Engineer: What are we starting from, and how does it sit?

Analyst: The target is the protein with UniProt accession Q9YBD5: MEGEGLLVRKIRSGVVIDHIPPGRAFTMLKALGLLPPRGYRWRIAVVINAESSKLGRKDILKIEGYKPRQRDLEVLGIIAPGATFNVIEDYKVVEKVKLKLPEESQGVLRCPNPTCITRKEREKAVSKMVLVSQDPPAYRCVYCGTTVMGDEIHDLISP

The binder is a nanobody: EVQLVESGGGVVQPGGSLRLSCAASGFTFSEYAMSWVRQAPGKGPEWVSSIYSSGGRTLYADSVKGRFTISRDNSKNTLYLQMNSLRPEDTALYYCAKDFYSWEAFDYSSQGTLVTVSS

Numbering runs sequentially along each chain, without an antibody scheme. All structures and effects here are computed predictions, not measurements.

Binder A33, Y52, S53, S54 and R57 gather around the target's acidic E152 and D155. Binder F100 rests against target P112, D155 and L156, while Y101 lies along target R110 and R119, and E104 forms a salt bridge with the latter. Binder W47 meets target P114, and E31 and Y32 meet target K30.

Engineer: Would T28→L with A105→K bind better or worse than the start?

Analyst: Neither; predicted binding is about the same. Leucine reaches target F26, where threonine has no stable partner, and binder W103 gains contact with target P114. Position 105 stays unengaged. The start remains the running best.

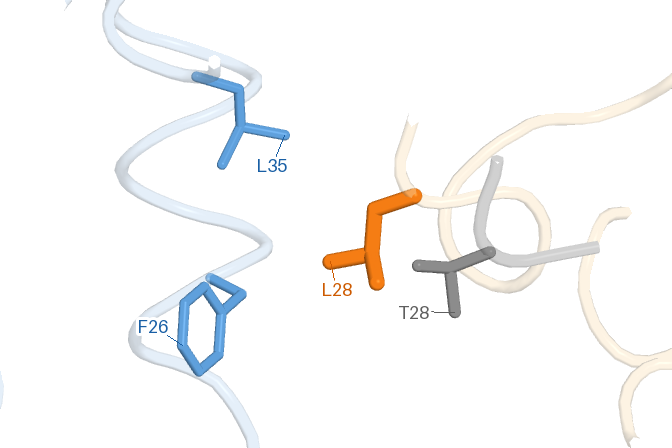
T28→L near target F26 and L35, with the old side chain gray, the new one orange and target residues blue. These views use one predicted model apiece and draw its polar contacts as dashes; the text goes by what most predictions agree on, which may be fewer bonds.

Engineer: What is expected of E31→D with A105→K?

Analyst: Decline. Either acid at 31 hydrogen-bonds to target K30 through its backbone, and 105 still has no lasting contact, so the contacts leave this unexplained.

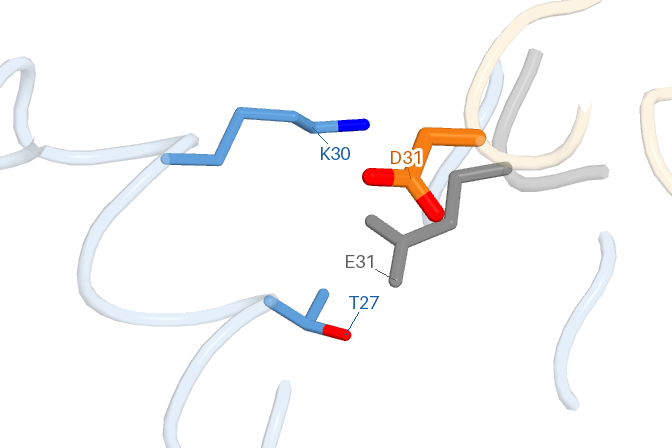
E31→D beside target T27 and K30.

Engineer: Does A105→K alone damage the interface?

Analyst: Yes, predicted binding suffers, though neither residue holds on to the target. Lysine could therefore account for the previous decline, and L28 may offset its cost in the first trial.

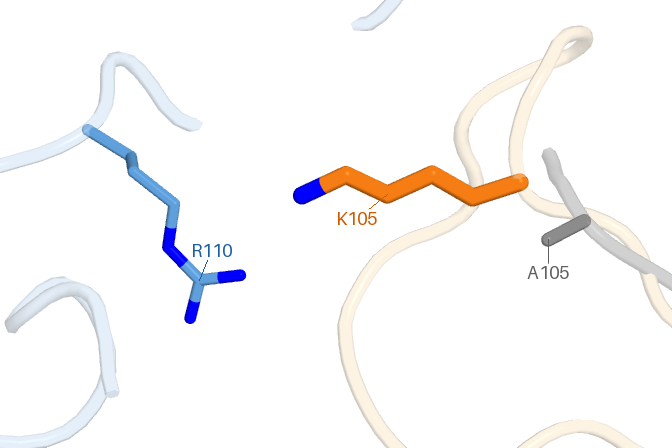
A105→K near target R110.

Engineer: How does S102→P with A105→H compare with the running best?

Analyst: It is predicted to bind worse. Neither position engages the target before or after, but the binder shifts. Its R57 and Y101 lose hydrogen bonds to the target backbone, and Y52 leaves target V148, although D99 gains a salt bridge to target R110. Proline may constrain the loop unfavorably, but its effect is not isolated.

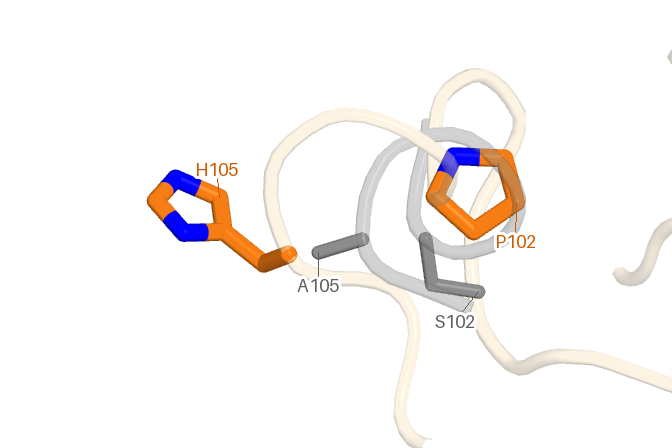
S102→P and A105→H, with no target residue near enough to draw.

Engineer: What is the consequence of S54→Y, L59→F and A105→H?

Analyst: A large predicted decline, with no reliable placement of the binder. Beforehand, S54 hydrogen-bonds to target E152 and L59 grazes target P112. Aromatic rings may crowd those sites, but no single replacement can be blamed.

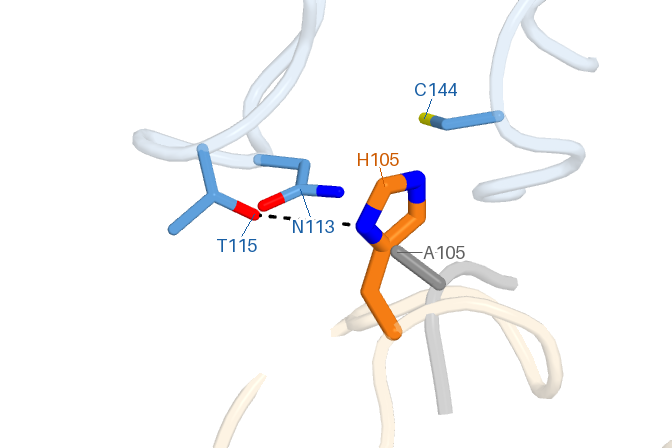
A105→H with target N113, T115 and C144, the old binder overlaid on the new pose.

Engineer: Do T28→Y, A105→K, D107→S and Y108→R harm the interface?

Analyst: No, modelled binding benefits, and all four enter the running best. Unlike threonine, Y28 lies against target F26, L35 and P36, a nonpolar patch suited to a broad ring. Binder E31 also reaches target F26. Positions 107 and 108 remain out of contact, and K105 sits near the like-charged target R110. Tyrosine is thus the plausible contributor, though that is an inference.

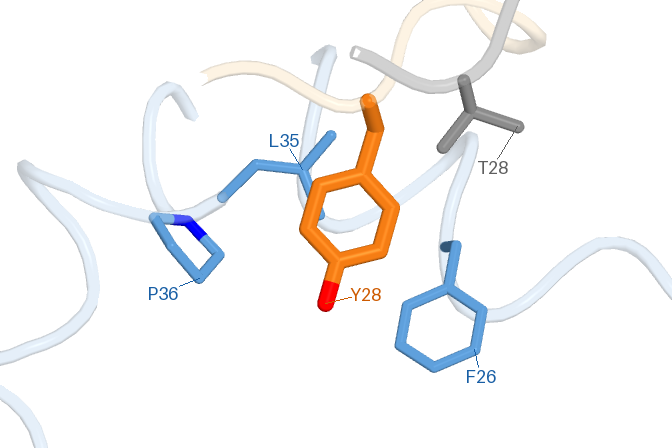
T28→Y beside target F26, L35 and P36.

Engineer: Would A33→Q, F100→T and Y101→D bind better or worse?

Analyst: Worse, by prediction. F100's packing against target P112, D155 and L156 disappears, as does Y101's against target R110, R119 and L156. Binder E104 also loses its salt bridge. Instead, Q33, T100 and D101 hydrogen-bond to target D155, R110 and S158, respectively. These bonds and some new packing elsewhere apparently cannot replace two aromatic surfaces.

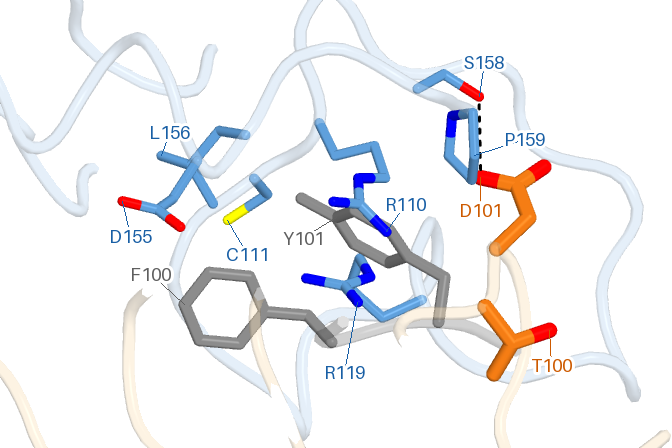
Y101→D and F100→T among target R110, R119, D155, L156 and S158.

Engineer: Briefly, what effect do Y28→W, A33→G and K105→H have?

Analyst: Essentially none is predicted, so the running best stands. Tryptophan covers the same patch as tyrosine, and H105 trades the proximity to target R110 for a faint touch on target E121. Glycine keeps little of alanine's contact with target D155, which binder F100 also leaves. Gains and losses may cancel.

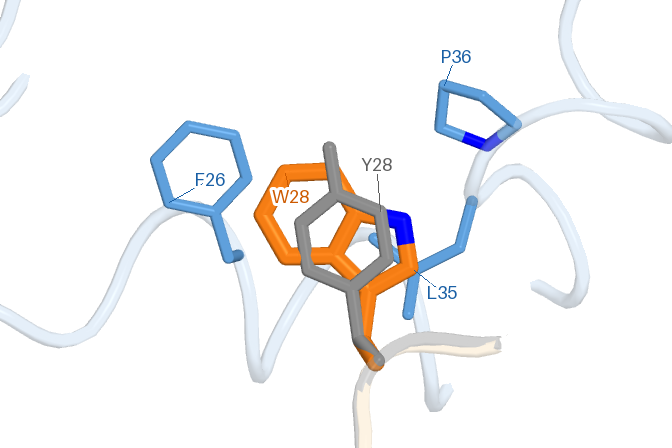
Y28→W beside target F26, L35 and P36.

Engineer: Is the interface damaged by G26→E, Y28→W, F106→H and S107→D?

Analyst: No, binding is expected to benefit, and this becomes the running best. The contacts do not show why. W28 meets target F26 and L35 without tyrosine's P36 contact, and binder E31 leaves target F26. Binder position 26 still only brushes target P37, while 106 and 107 have no stable partners.

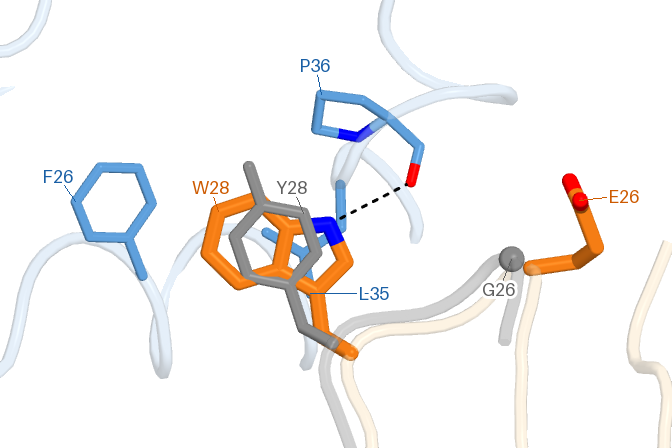
Y28→W and G26→E with target F26, L35 and P36.

Engineer: Is E26→G with S102→N better or worse than that?

Analyst: Worse in the prediction. Position 26 loses its faint contact, and N102 now grazes target R119. Binder F100 loses its packing on target P112 and its hydrogen bond to R119, and Y101 loses its bond to target R110. New contacts from binder D99, Y101 and W103 to those arginines seem not to compensate. Both trials changing S102 disturb this loop, suggesting that serine supports its shape.

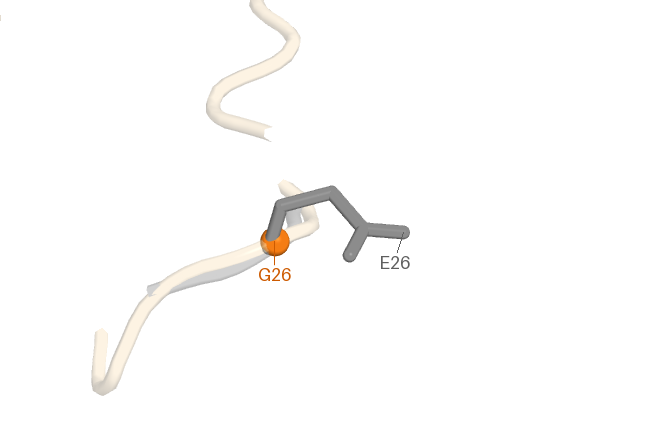
E26→G, with no target residue within drawing range.

Engineer: How would you sum up E26→G with K98→A?

Analyst: A steep decline in computed binding. Position 26 skims target P37 either way, and neither residue at 98 engages the target. Binder D99 gains a salt bridge to target R110, while F100 leaves target D155. K98 may brace the loop from within, but the contacts hardly explain so large a loss.

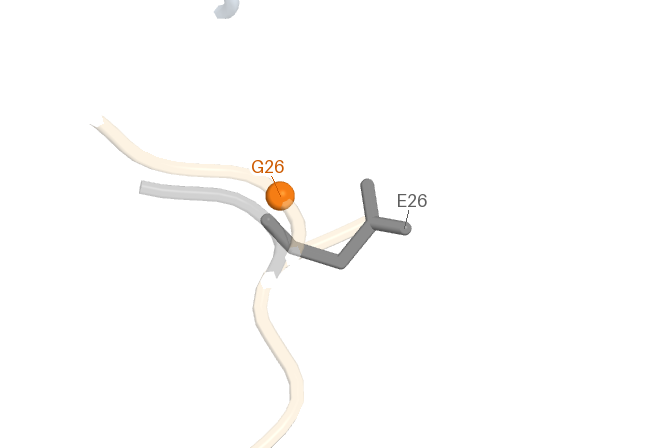
E26→G, without any target residue close enough to show.

Engineer: Does S54→T with L59→M hurt binding?

Analyst: No, it is predicted to help, and both join the running best. Position 54 touches target E152 lightly before and after, and methionine rests on target P112 as leucine does by now. Binder R57 regains a hydrogen bond to the backbone of target T147. These modest changes may settle the neighboring residues where the earlier aromatic pair could not fit.

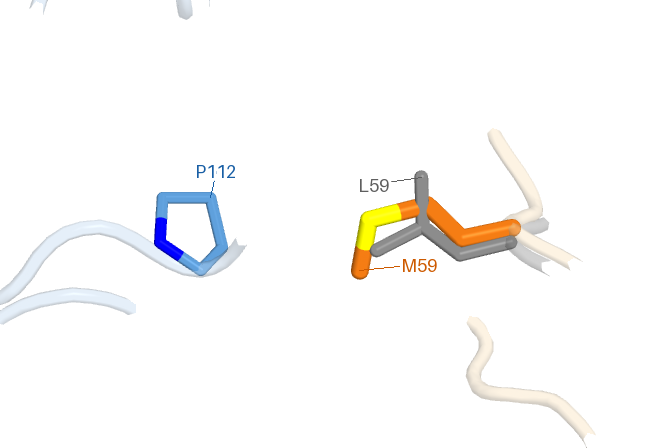
L59→M beside target P112.

Engineer: Would A33→R, Y52→R and W103→F bind better or worse?

Analyst: Far worse, as modelled, and no dependable pose emerges. In the running best, A33 sits against target D155, Y52 spans target V148, E152 and D155, and W103 brushes target P114 and R119. Arginines might seem suited to the acids, but close fit may matter more here than charge.

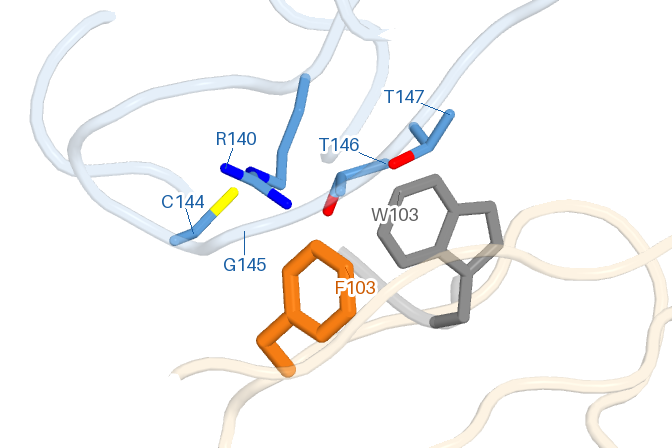
W103→F with target R140, C144, G145, T146 and T147, the old binder overlaid on the new pose.

Engineer: What change follows from E26→G, T54→N and G55→S?

Analyst: None to speak of in predicted binding, so they are not kept. N54 hydrogen-bonds to target D151, and S55 to target E152, where their predecessors offer little or no contact. However, binder W28, Y52 and R57 lose packing on target P36, V148 and E152, respectively, perhaps cancelling the gain. Position 26 stays unengaged.

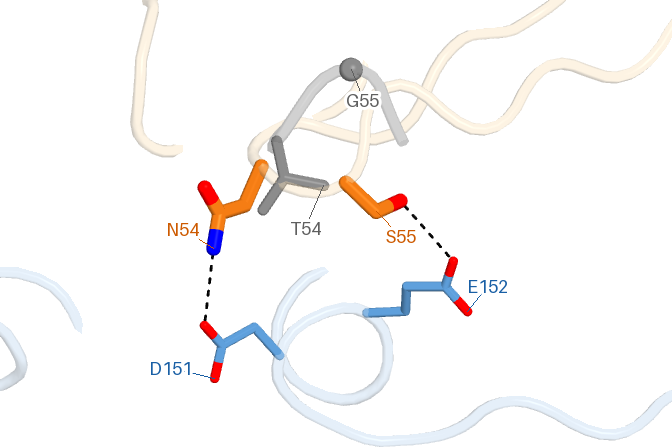
T54→N and G55→S beside target D151 and E152.

Engineer: Do E26→G, T54→S and G55→S weaken the interface?

Analyst: No, binding is expected to hold, and the running best stays. S55 again bonds to target E152 while Y52 loses target V148, and S54 only skims the nearby acids. Glycine at 26 is tolerated in both these trials, which points toward S102→N and K98→A in the earlier declines without proving it.

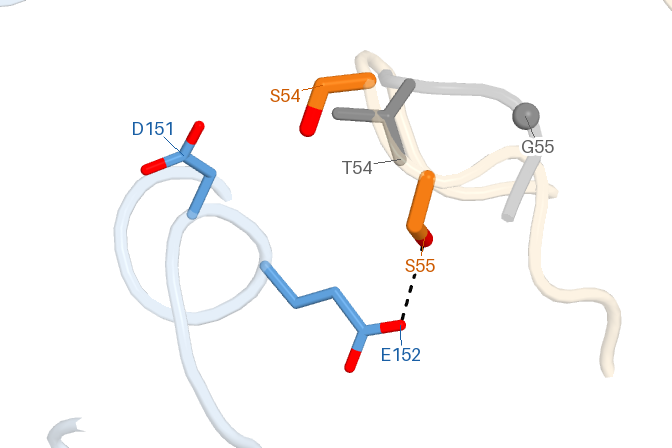
T54→S and G55→S beside target D151 and E152.

Engineer: Which design is best overall?

Analyst: The one carrying G26→E, T28→W, S54→T, L59→M, A105→K, F106→H and Y108→R. It has a confidently modelled interface and is predicted to bind far better than the start: EVQLVESGGGVVQPGGSLRLSCAASEFWFSEYAMSWVRQAPGKGPEWVSSIYSTGGRTMYADSVKGRFTISRDNSKNTLYLQMNSLRPEDTALYYCAKDFYSWEKHDRSSQGTLVTVSS

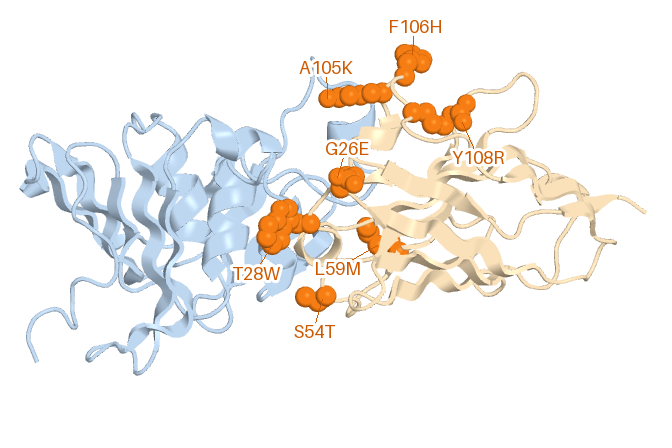
The final complex, with the target pale blue, the binder pale orange and side chains that differ from the start as orange spheres.

Engineer: What does this target want from a binder?

Analyst: The predictions favor an aromatic residue at binder position 28 against target F26, L35 and P36. They favor keeping binder F100 and Y101 across target P112, R110 and R119, with acidic E104 pairing with those arginines. Around target E152 and D155, they favor a small residue at 33, aromatic Y52, hydrogen-bonding S53, a compact polar residue at 54 and positive R57. Binder W47 and M59 supply nonpolar contact with target P114 and P112.

They disfavor lysine at 105 on its own, and combinations that put rings at 54 and 59, put arginines at 33 and 52, strip the rings from 100 and 101, or replace K98 or S102. Since most replacements come in groups, the preferences at individual positions remain inferences.